# Reshaping a nanobody's interface with a Tyr recombinase domain

The target was a Tyr recombinase domain-containing protein from Actinomycetes.

Target sequence: MKLRRPKTSGEVDRRSVVNPAQARELLVALTYCGRTRGPMLAAMFACMYFSGLRPAEAAGLREKDCHLPSSGWGLLTLEKTRPQSGKRFTDSGEGFDERGLKHRAEGTTRIVPIPPELVTILRTHLETYGTAKDGRLFRTRTGGVISASAYAKIWKEARTYALTPEQVASPLAARPYDLRHAAVSLWLNAGVHAPEAAERAGHGIDVMLRVYAKCIDGQCEIANQRIEVALVS

Starting nanobody: QWQLVESGGGLVQAGGSLRLSCTASGFTISTYLVGWYRQTAGNEREWVAVIFLNGRIIYADSVKGRFTISRDNAKNTVYLQMNSLKPEDTAVYYCAAGRRIGFLGFHWGQGTPVTVSS

In silico complex, binder last:
Amino acid sequence: MKLRRPKTSGEVDRRSVVNPAQARELLVALTYCGRTRGPMLAAMFACMYFSGLRPAEAAGLREKDCHLPSSGWGLLTLEKTRPQSGKRFTDSGEGFDERGLKHRAEGTTRIVPIPPELVTILRTHLETYGTAKDGRLFRTRTGGVISASAYAKIWKEARTYALTPEQVASPLAARPYDLRHAAVSLWLNAGVHAPEAAERAGHGIDVMLRVYAKCIDGQCEIANQRIEVALVS
Amino acid sequence: QWQLVESGGGLVQAGGSLRLSCTASGFTISTYLVGWYRQTAGNEREWVAVIFLNGRIIYADSVKGRFTISRDNAKNTVYLQMNSLKPEDTAVYYCAAGRRIGFLGFHWGQGTPVTVSS
């Protein structure tokens, strides 16, 4: 009997999280995947790791979304998933909330800082491969959208090259989405505060705290030490 | 200052063998992904055999079972033993070393030609 799986808690399995060295080896392995497609998609997976993008966000990235300076940190400008504010006007035929009518929906984008390494990767990608007609960086041979099954297959191949057989059988970076989890985990371990990490990832703060609870839970002594320093200054 | 120098190419009859060598200077080869690539006239360069940083080795399907890549860290050298050569293996063979995606900052050798006559 095949049952629908219940919804999981959503917490990150720590066994799925790669360190930076492992992440880079996986990303380099993409160069040798999918005959010719892996090298072109390597930058897409790099966006998931270095900037924490969801796989779908990375796959849909356009040149106009990228600010890629010749040196230093760059930026990605992404459309936020905005909760539908609904039918403010349908409150109704009764009249308008004047502020609501005159205010356009704000915050339809989020800004993701990207490290110089990713800036270089994206600049090189654009020089080598250009874009599709609609400006997307990543596309099929005919210019279409790369499907989730297609890039997941390439990711599976990369894992077989860059990981030991035991690691391949483990949850370690088993899905492309696990690169985003590794990114957020890295940020939190590097001391990025949860609200900032949530903004970069496009999470609500409540989702950030729940999903990455294990990354936060181990910091009590560090917090005490910081409080001691602050009490003396 | 960073160099890779290939040697061992030449003319060989089909079914024969060659051993290519690639010696690094100016850097330590064991701290990089290293591999062999080949290019025929009018075509893109393709990878042939690669040793990853963790020691894992992969081969292109067209050479699997016939070619063997190995590394001697003491001599800072990588090898490609090519057996059961076919005319289709005729190409210029290059070694390369790097550790960034997209071949960013890869160091390439000058190439050594291999001709397999039928």
């Amino acid at each position: 009997m095949k049952l629908r799986r219940p919804k999981t808690s959503g917490e990150v399995d720590r066994r799925s999280v790669v360190n930076p060295a492992q992440a880079r080896e996986l990303l380099v392995a993409l160069t040798y995947c999918g005959r010719t497609r892996g090298p072109m998609l390597a930058a897409m997976f790099a966006c998931m790791y270095f900037s924490g993008l969801r796989p779908a966000e990375a796959a849909g990235l356009r040149e106009k979304d990228c600010h890629l300076p010749s040196s230093g940190w760059g930026l990605l400008t992404l459309e936020k998933t905005r909760p539908q504010s609904g039918k403010r006007f349908t409150d109704s035929g009764e009249g308008f909330d004047e502020r609501g009518l005159k205010h356009r929906a704000e915050g339809t984008t989020r800004i993701v800082p990207i490290p110089p390494e990713l800036v270089t990767i994206l600049r090189t990608h654009l020089e080598t491969y250009g874009t599709a007609k609609d400006g997307r960086l990543f596309r099929t041979r005919t210019g279409g959208v790369i499907s989730a099954s297609a890039y997941a297959k390439i990711w599976k191949e990369a894992r077989t090259y860059a990981l030991t057989p035991e690691q391949v059988a483990s949850p370690l970076a088993a899905r492309p989405y696990d690169l985003r989890h590794a990114a957020v985990s890295l940020w939190l371990n590097a001391g990025v505060h949860a609200p900032e990490a949530a903004e970069r990832a496009g999470h609500g703060i409540d989702v950030m705290l729940r999903v990455y609870a294990k990354c936060i839970d181990g910091q009590c002594e560090i917090a005490n030490q910081r409080i001691e320093v602050a009490l003396v200054s | 200052q960073w160099q890779l120098v290939e040697s061992g190419g030449g003319l060989v009859q089909a079914g024969g063998s060659l051993r290519l060598s690639c010696t690094a200077s100016g850097f330590t080869i064991s701290t990089y992904l290293v591999g062999w690539y080949r290019q025929t006239a009018g075509n893109e360069r393709e990878w042939v055999a690669v040793i990853f940083l963790n020691g894992r080795i992969i081969y292109a399907d067209s050479v699997k079972g016939r070619f063997t890549i190995s590394r001697d860290n003491a001599k800072n050298t990588v090898y490609l033993q090519m057996n059961s050569l076919k005319p289709e293996d005729t190409a210029v063979y290059y070694c390369a070393a790097g550790r960034r995606i997209g071949f960013l900052g890869f160091h390439w050798g000058q190439g050594t030609p291999v001709t397999v006559s039928s």

Both the structures and the effects on binding are computational predictions, and neither has been measured experimentally.

## CDR3 near target Thr31

The first mutant, F103I, replaced the nanobody's Phe103 (numbered sequentially along the chain), which rested against target Thr31. It ranked lower than the starting design, which remained the parent sequence. Ile103 touched target Thr120 instead, while the nanobody's Leu104 lost its contact there and Arg100 lost its salt bridge to target Glu117. The ring may have helped position the surrounding loop.

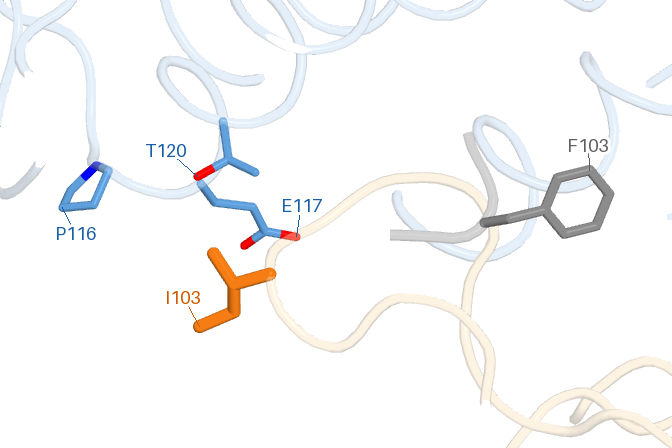
F103I near target Pro116, Glu117 and Thr120, with the old binder laid onto the new pose, the old side chain in gray, the new in orange and target residues in blue. Throughout, dashed lines are the polar contacts of just the one model drawn; the text counts only contacts that most of the models share.

## CDR2 between target Glu25 and Tyr161

N54S shortened a CDR2 asparagine that hydrogen-bonded to the backbone of target Ala162. The substitution was predicted to strengthen binding and was carried forward. Ser54 bonded to the backbone of target Tyr161 and touched Leu163, although the nanobody's Leu33 and Ile101 lost contact with target Tyr32 and Val28, respectively. A closer fit against Leu163 may explain the gain.

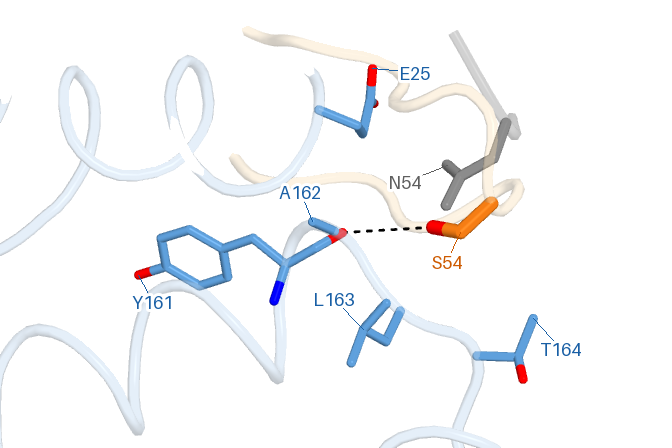
N54S beside target Tyr161, Ala162 and Leu163.

R56K/I101V altered two loops. In CDR2, Arg56 had bonded to the backbone of target Thr160 and leaned on Tyr161, while CDR3's Ile101 sat among target Leu27, Ala42 and Ile121. Predicted binding weakened, and the pair was dropped. Val101 kept the same partners, but Lys56 lacked the hydrogen bond and Ser54 slipped off target Leu163. Either smaller side chain could have been responsible.

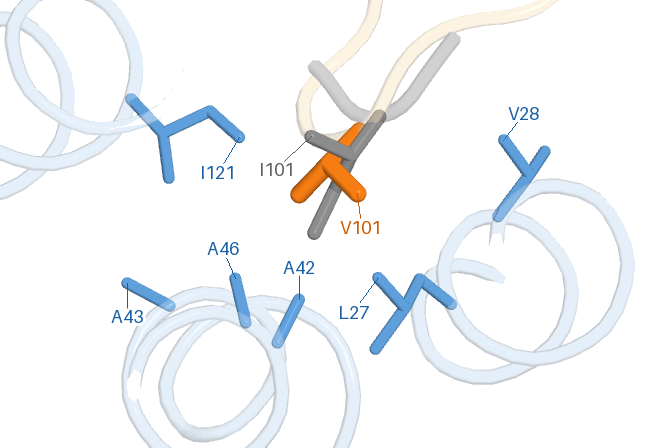
I101V among target Leu27, Ala42 and Ile121.

The nanobody's Phe52 lay against target Glu25, Ala29, Tyr32 and Tyr161, and F52Q exchanged its ring for a polar amide. This mutant ranked far lower. Its modeled pose was too uncertain to assign contacts, but glutamine was probably a poor replacement for a hydrophobic ring beside the tyrosines.

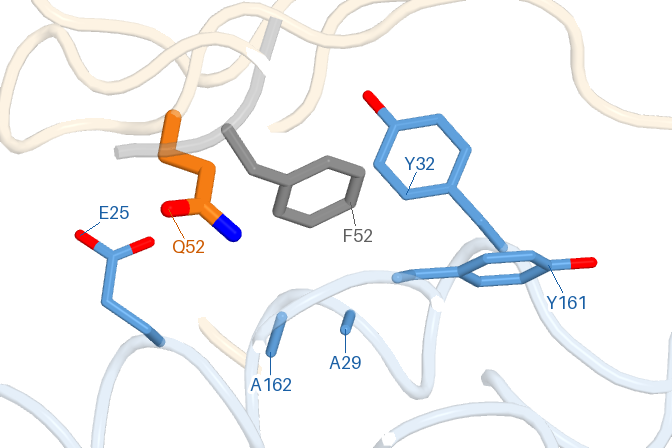
F52Q with target Ala29, Tyr32 and Tyr161.

Next door, L53H replaced a leucine that touched target Glu25 and hydrogen-bonded to it through its own backbone. Histidine was predicted to destabilize the complex. Both interactions survived, so the contacts did not explain the decline.

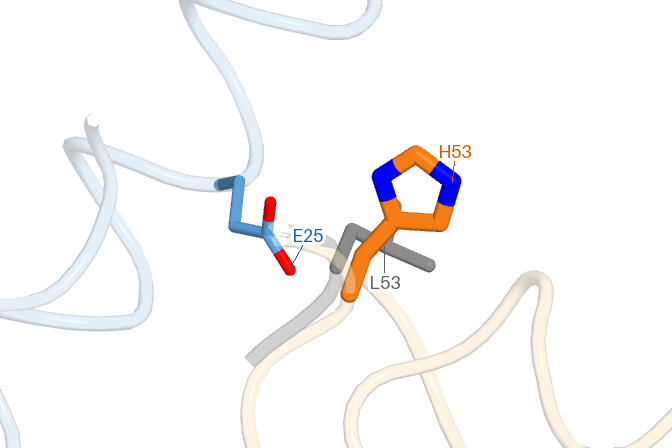
L53H next to target Glu25.

F52Y/R100Y added a hydroxyl to the ring beside target Tyr32 and Tyr161, and replaced the CDR3 arginine paired with target Glu117. The result was a large predicted loss of binding, and no reliable pose emerged. Burying the hydroxyl or removing the salt bridge could each have been costly, but this mutant could not separate them.

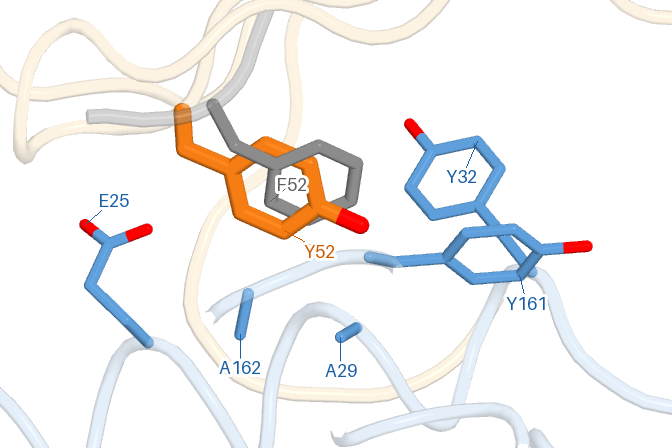
F52Y facing target Ala29, Tyr32 and Tyr161.

With R56Y, an aromatic ring replaced the arginine that reached the backbone of target Thr160 and lay along Tyr161. The mutant ranked higher, and R56Y joined N54S in the parent sequence. Tyr56 gave up the hydrogen bond but nestled against both target residues, and the nanobody's Leu33 gained contacts with target Val28 and Tyr32. A broad, fairly rigid ring seemed to suit this surface better than a flexible charged chain.

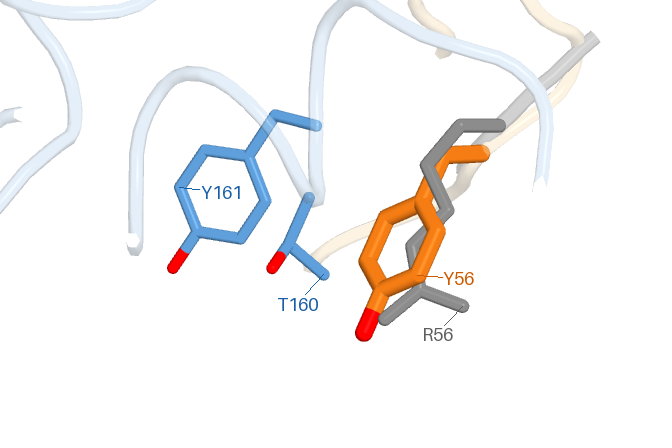
R56Y against target Thr160 and Tyr161.

## CDR2 and CDR3 along the target's helices

L53K/G102F changed the leucine beside target Glu25 and a CDR3 glycine that only grazed target Thr31. Together they were predicted to stabilize the complex, and both entered the parent sequence. Lys53 still touched Glu25, without a salt bridge, while Phe102 reached target Ile121, Thr124, His125 and Tyr129. Covering that helical patch was a plausible source of the gain, though this mutant alone could not assign the credit.

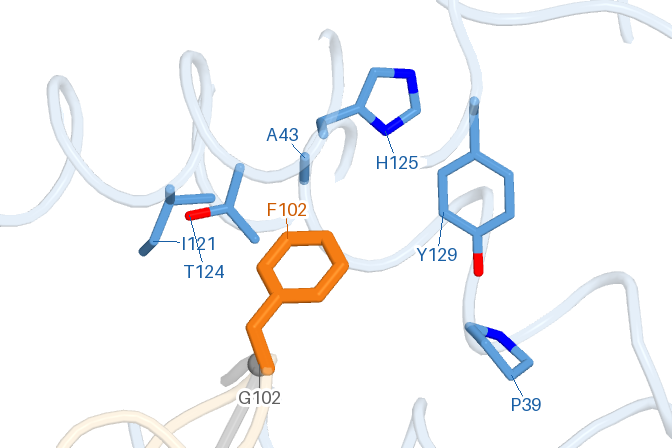
G102F with target Ile121, Thr124, His125 and Tyr129.

S54R put a long, charged side chain in place of the serine that bonded to target Tyr161's backbone and touched Leu163. Predicted binding was essentially unchanged, so serine stayed. Arg54 kept the Leu163 contact and formed a salt bridge with target Glu25, perhaps offsetting the loss of the hydrogen bond and of Phe103's contact with target Thr31.

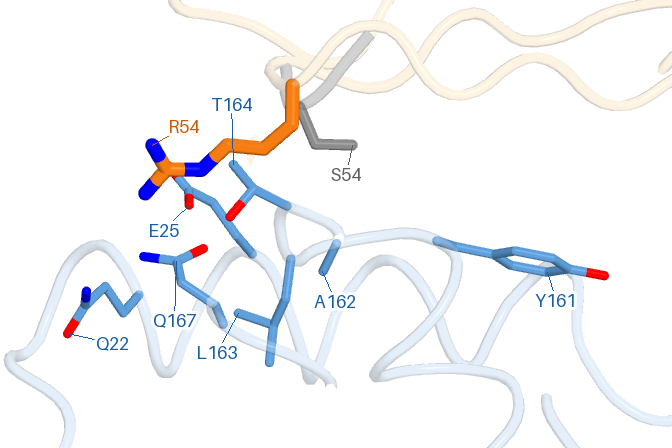
S54R near target Glu25, Tyr161 and Leu163.

In CDR3, F106P removed a ring that rested on target Val28. It ranked far below the parent sequence. Pro106 found no lasting partner, and the nanobody shifted. Despite some new contacts elsewhere, its Leu33 left target Val28, Ile101 left target Ala42, and Arg100 lost its salt bridge. Proline's restricted backbone may have distorted the loop, compounding the loss of the ring.

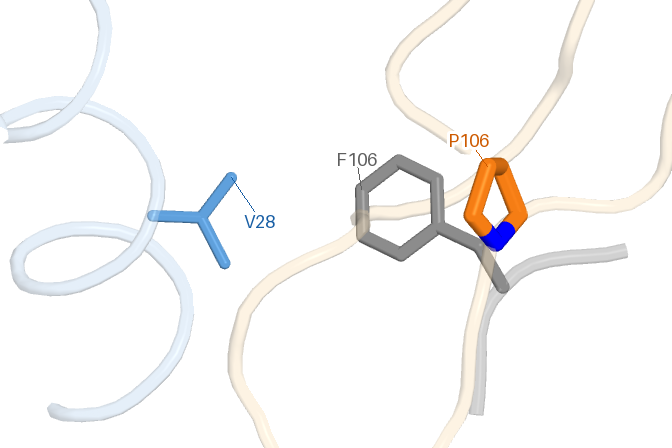
F106P beside target Val28.

F102T placed a small polar residue where the nanobody's phenylalanine spanned target Ile121, Thr124, His125 and Tyr129. This was predicted to weaken binding. Thr102 reached only target Thr120, and contacts rearranged across all three CDRs. Because Lys53 was still present, the comparison suggested that the ring at 102 contributed in its own right.

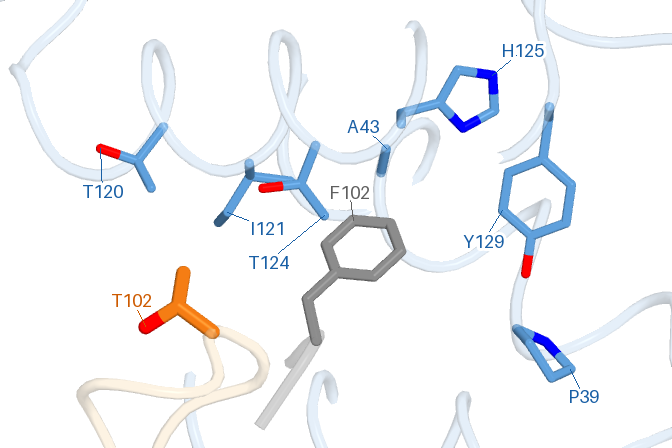
F102T with target Thr120, Ile121, Thr124, His125 and Tyr129.

F52W/F102L enlarged the CDR2 ring next to target Ala29, Tyr32 and Tyr161, and removed the CDR3 ring from the patch running from target Ile121 to Tyr129. The complex was predicted to be much less stable. Trp52 added a contact with target Ala162, but the nanobody's Leu33 lost target Tyr32, and Leu102 fell short of target His125 and Tyr129. Crowding at 52, poorer coverage at 102, or both may have been to blame.

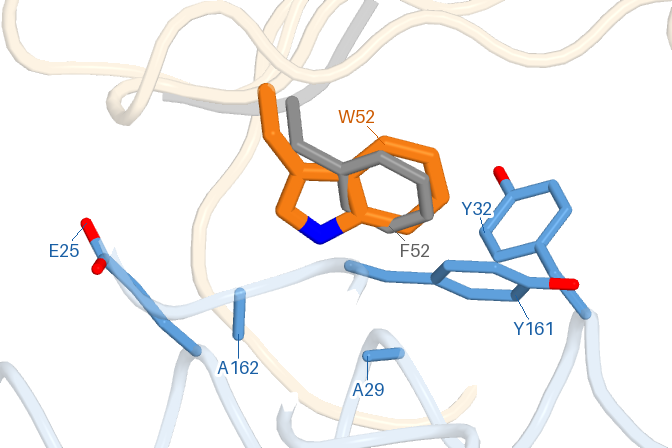
F52W among target Ala29, Tyr32, Tyr161 and Ala162.

S54I removed the hydroxyl from the nanobody position adjoining target Tyr161 and Leu163. The ranking hardly moved, and the substitution was not kept. Ile54 made no hydrogen bond but lay along target Tyr161, Ala162, Leu163 and Thr164, and that wider contact apparently compensated.

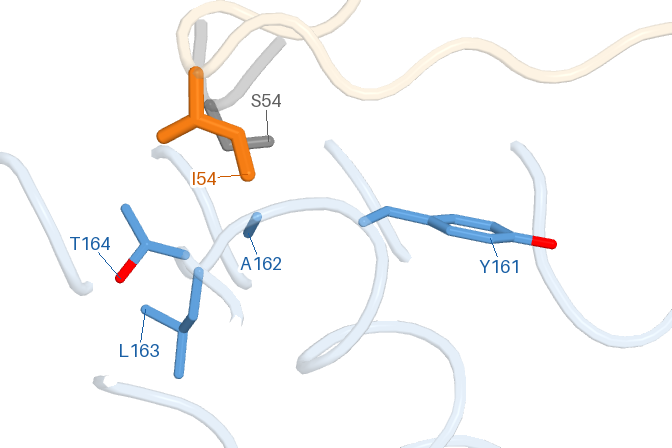
S54I along target Tyr161, Ala162, Leu163 and Thr164.

R99S trimmed a CDR3 arginine that only brushed target Arg24 and Val28. It ranked about level with the parent sequence, which was retained. Ser99 was similarly loose against those residues and target Glu25, suggesting that neither side chain contributed much.

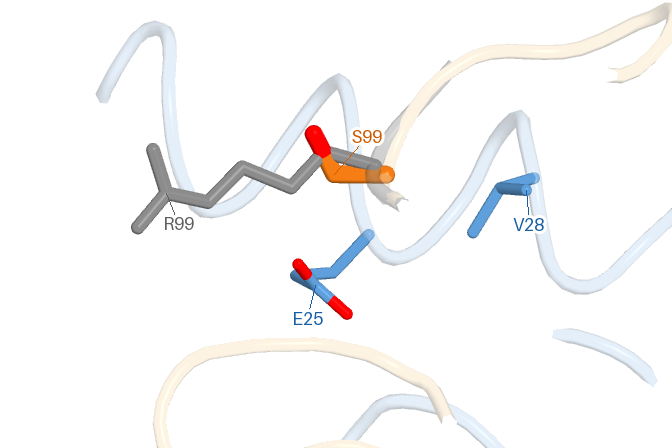
R99S near target Glu25 and Val28.

F102Y added a hydroxyl to the CDR3 ring lying on target Ile121, Thr124, His125 and Tyr129. The predicted stability of the complex stayed about the same, and phenylalanine remained. Tyr102 preserved those contacts, touched target Ala43, and hydrogen-bonded to target His125 and the backbone of Pro39. The new bonds may have merely repaid the cost of taking the hydroxyl out of water.

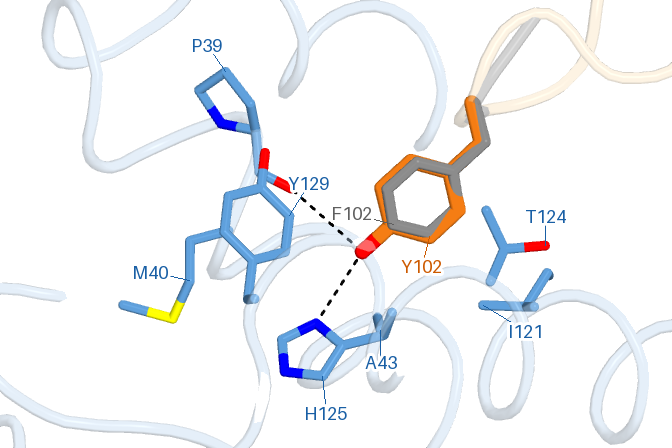
F102Y with target Pro39, Ala43, His125 and Tyr129.

## The whole interface

The best design carried L53K/N54S/R56Y/G102F. It ranked far higher than the start, and its interface was predicted with confidence.

Final nanobody: QWQLVESGGGLVQAGGSLRLSCTASGFTISTYLVGWYRQTAGNEREWVAVIFKSGYIIYADSVKGRFTISRDNAKNTVYLQMNSLKPEDTAVYYCAAGRRIFFLGFHWGQGTPVTVSS

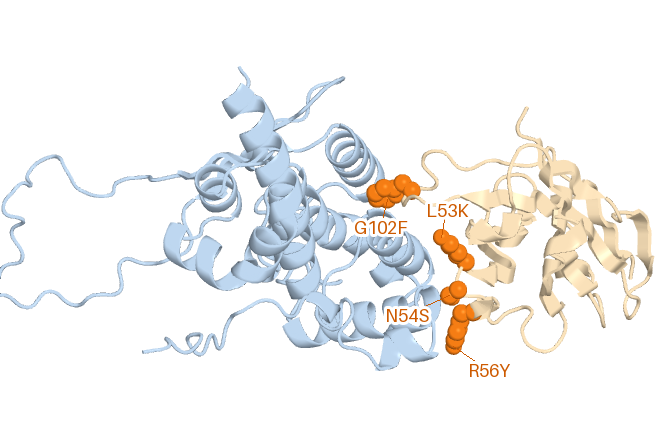
The final complex, with the target in pale blue, the nanobody in pale orange and the L53K/N54S/R56Y/G102F side chains as orange spheres.

The predictions favored aromatic and hydrophobic side chains on two target patches. Around target Tyr32 and Tyr161, they favored the nanobody's Phe52 and Tyr56, backed by Leu33, Tyr37, Trp47, Val50 and Ile58, which were never varied. On the helix from target Ile121 to Tyr129, they favored phenylalanine or tyrosine at nanobody position 102. Elsewhere in CDR3, Phe103 and Phe106 were worth keeping against target Thr31 and Val28. The best design also retained the hydrophobic Ile101 and Arg100's salt bridge to target Glu117, though neither was changed alone.

Other nanobody positions were more forgiving. Serine, arginine and isoleucine ranked alike at 54, all touching target Leu163, and position 99 accepted serine. The predictions argued against glutamine at 52, histidine at 53, threonine at 102, isoleucine at 103 and proline at 106. Larger rings at 52 also looked risky, although they appeared only in double mutants.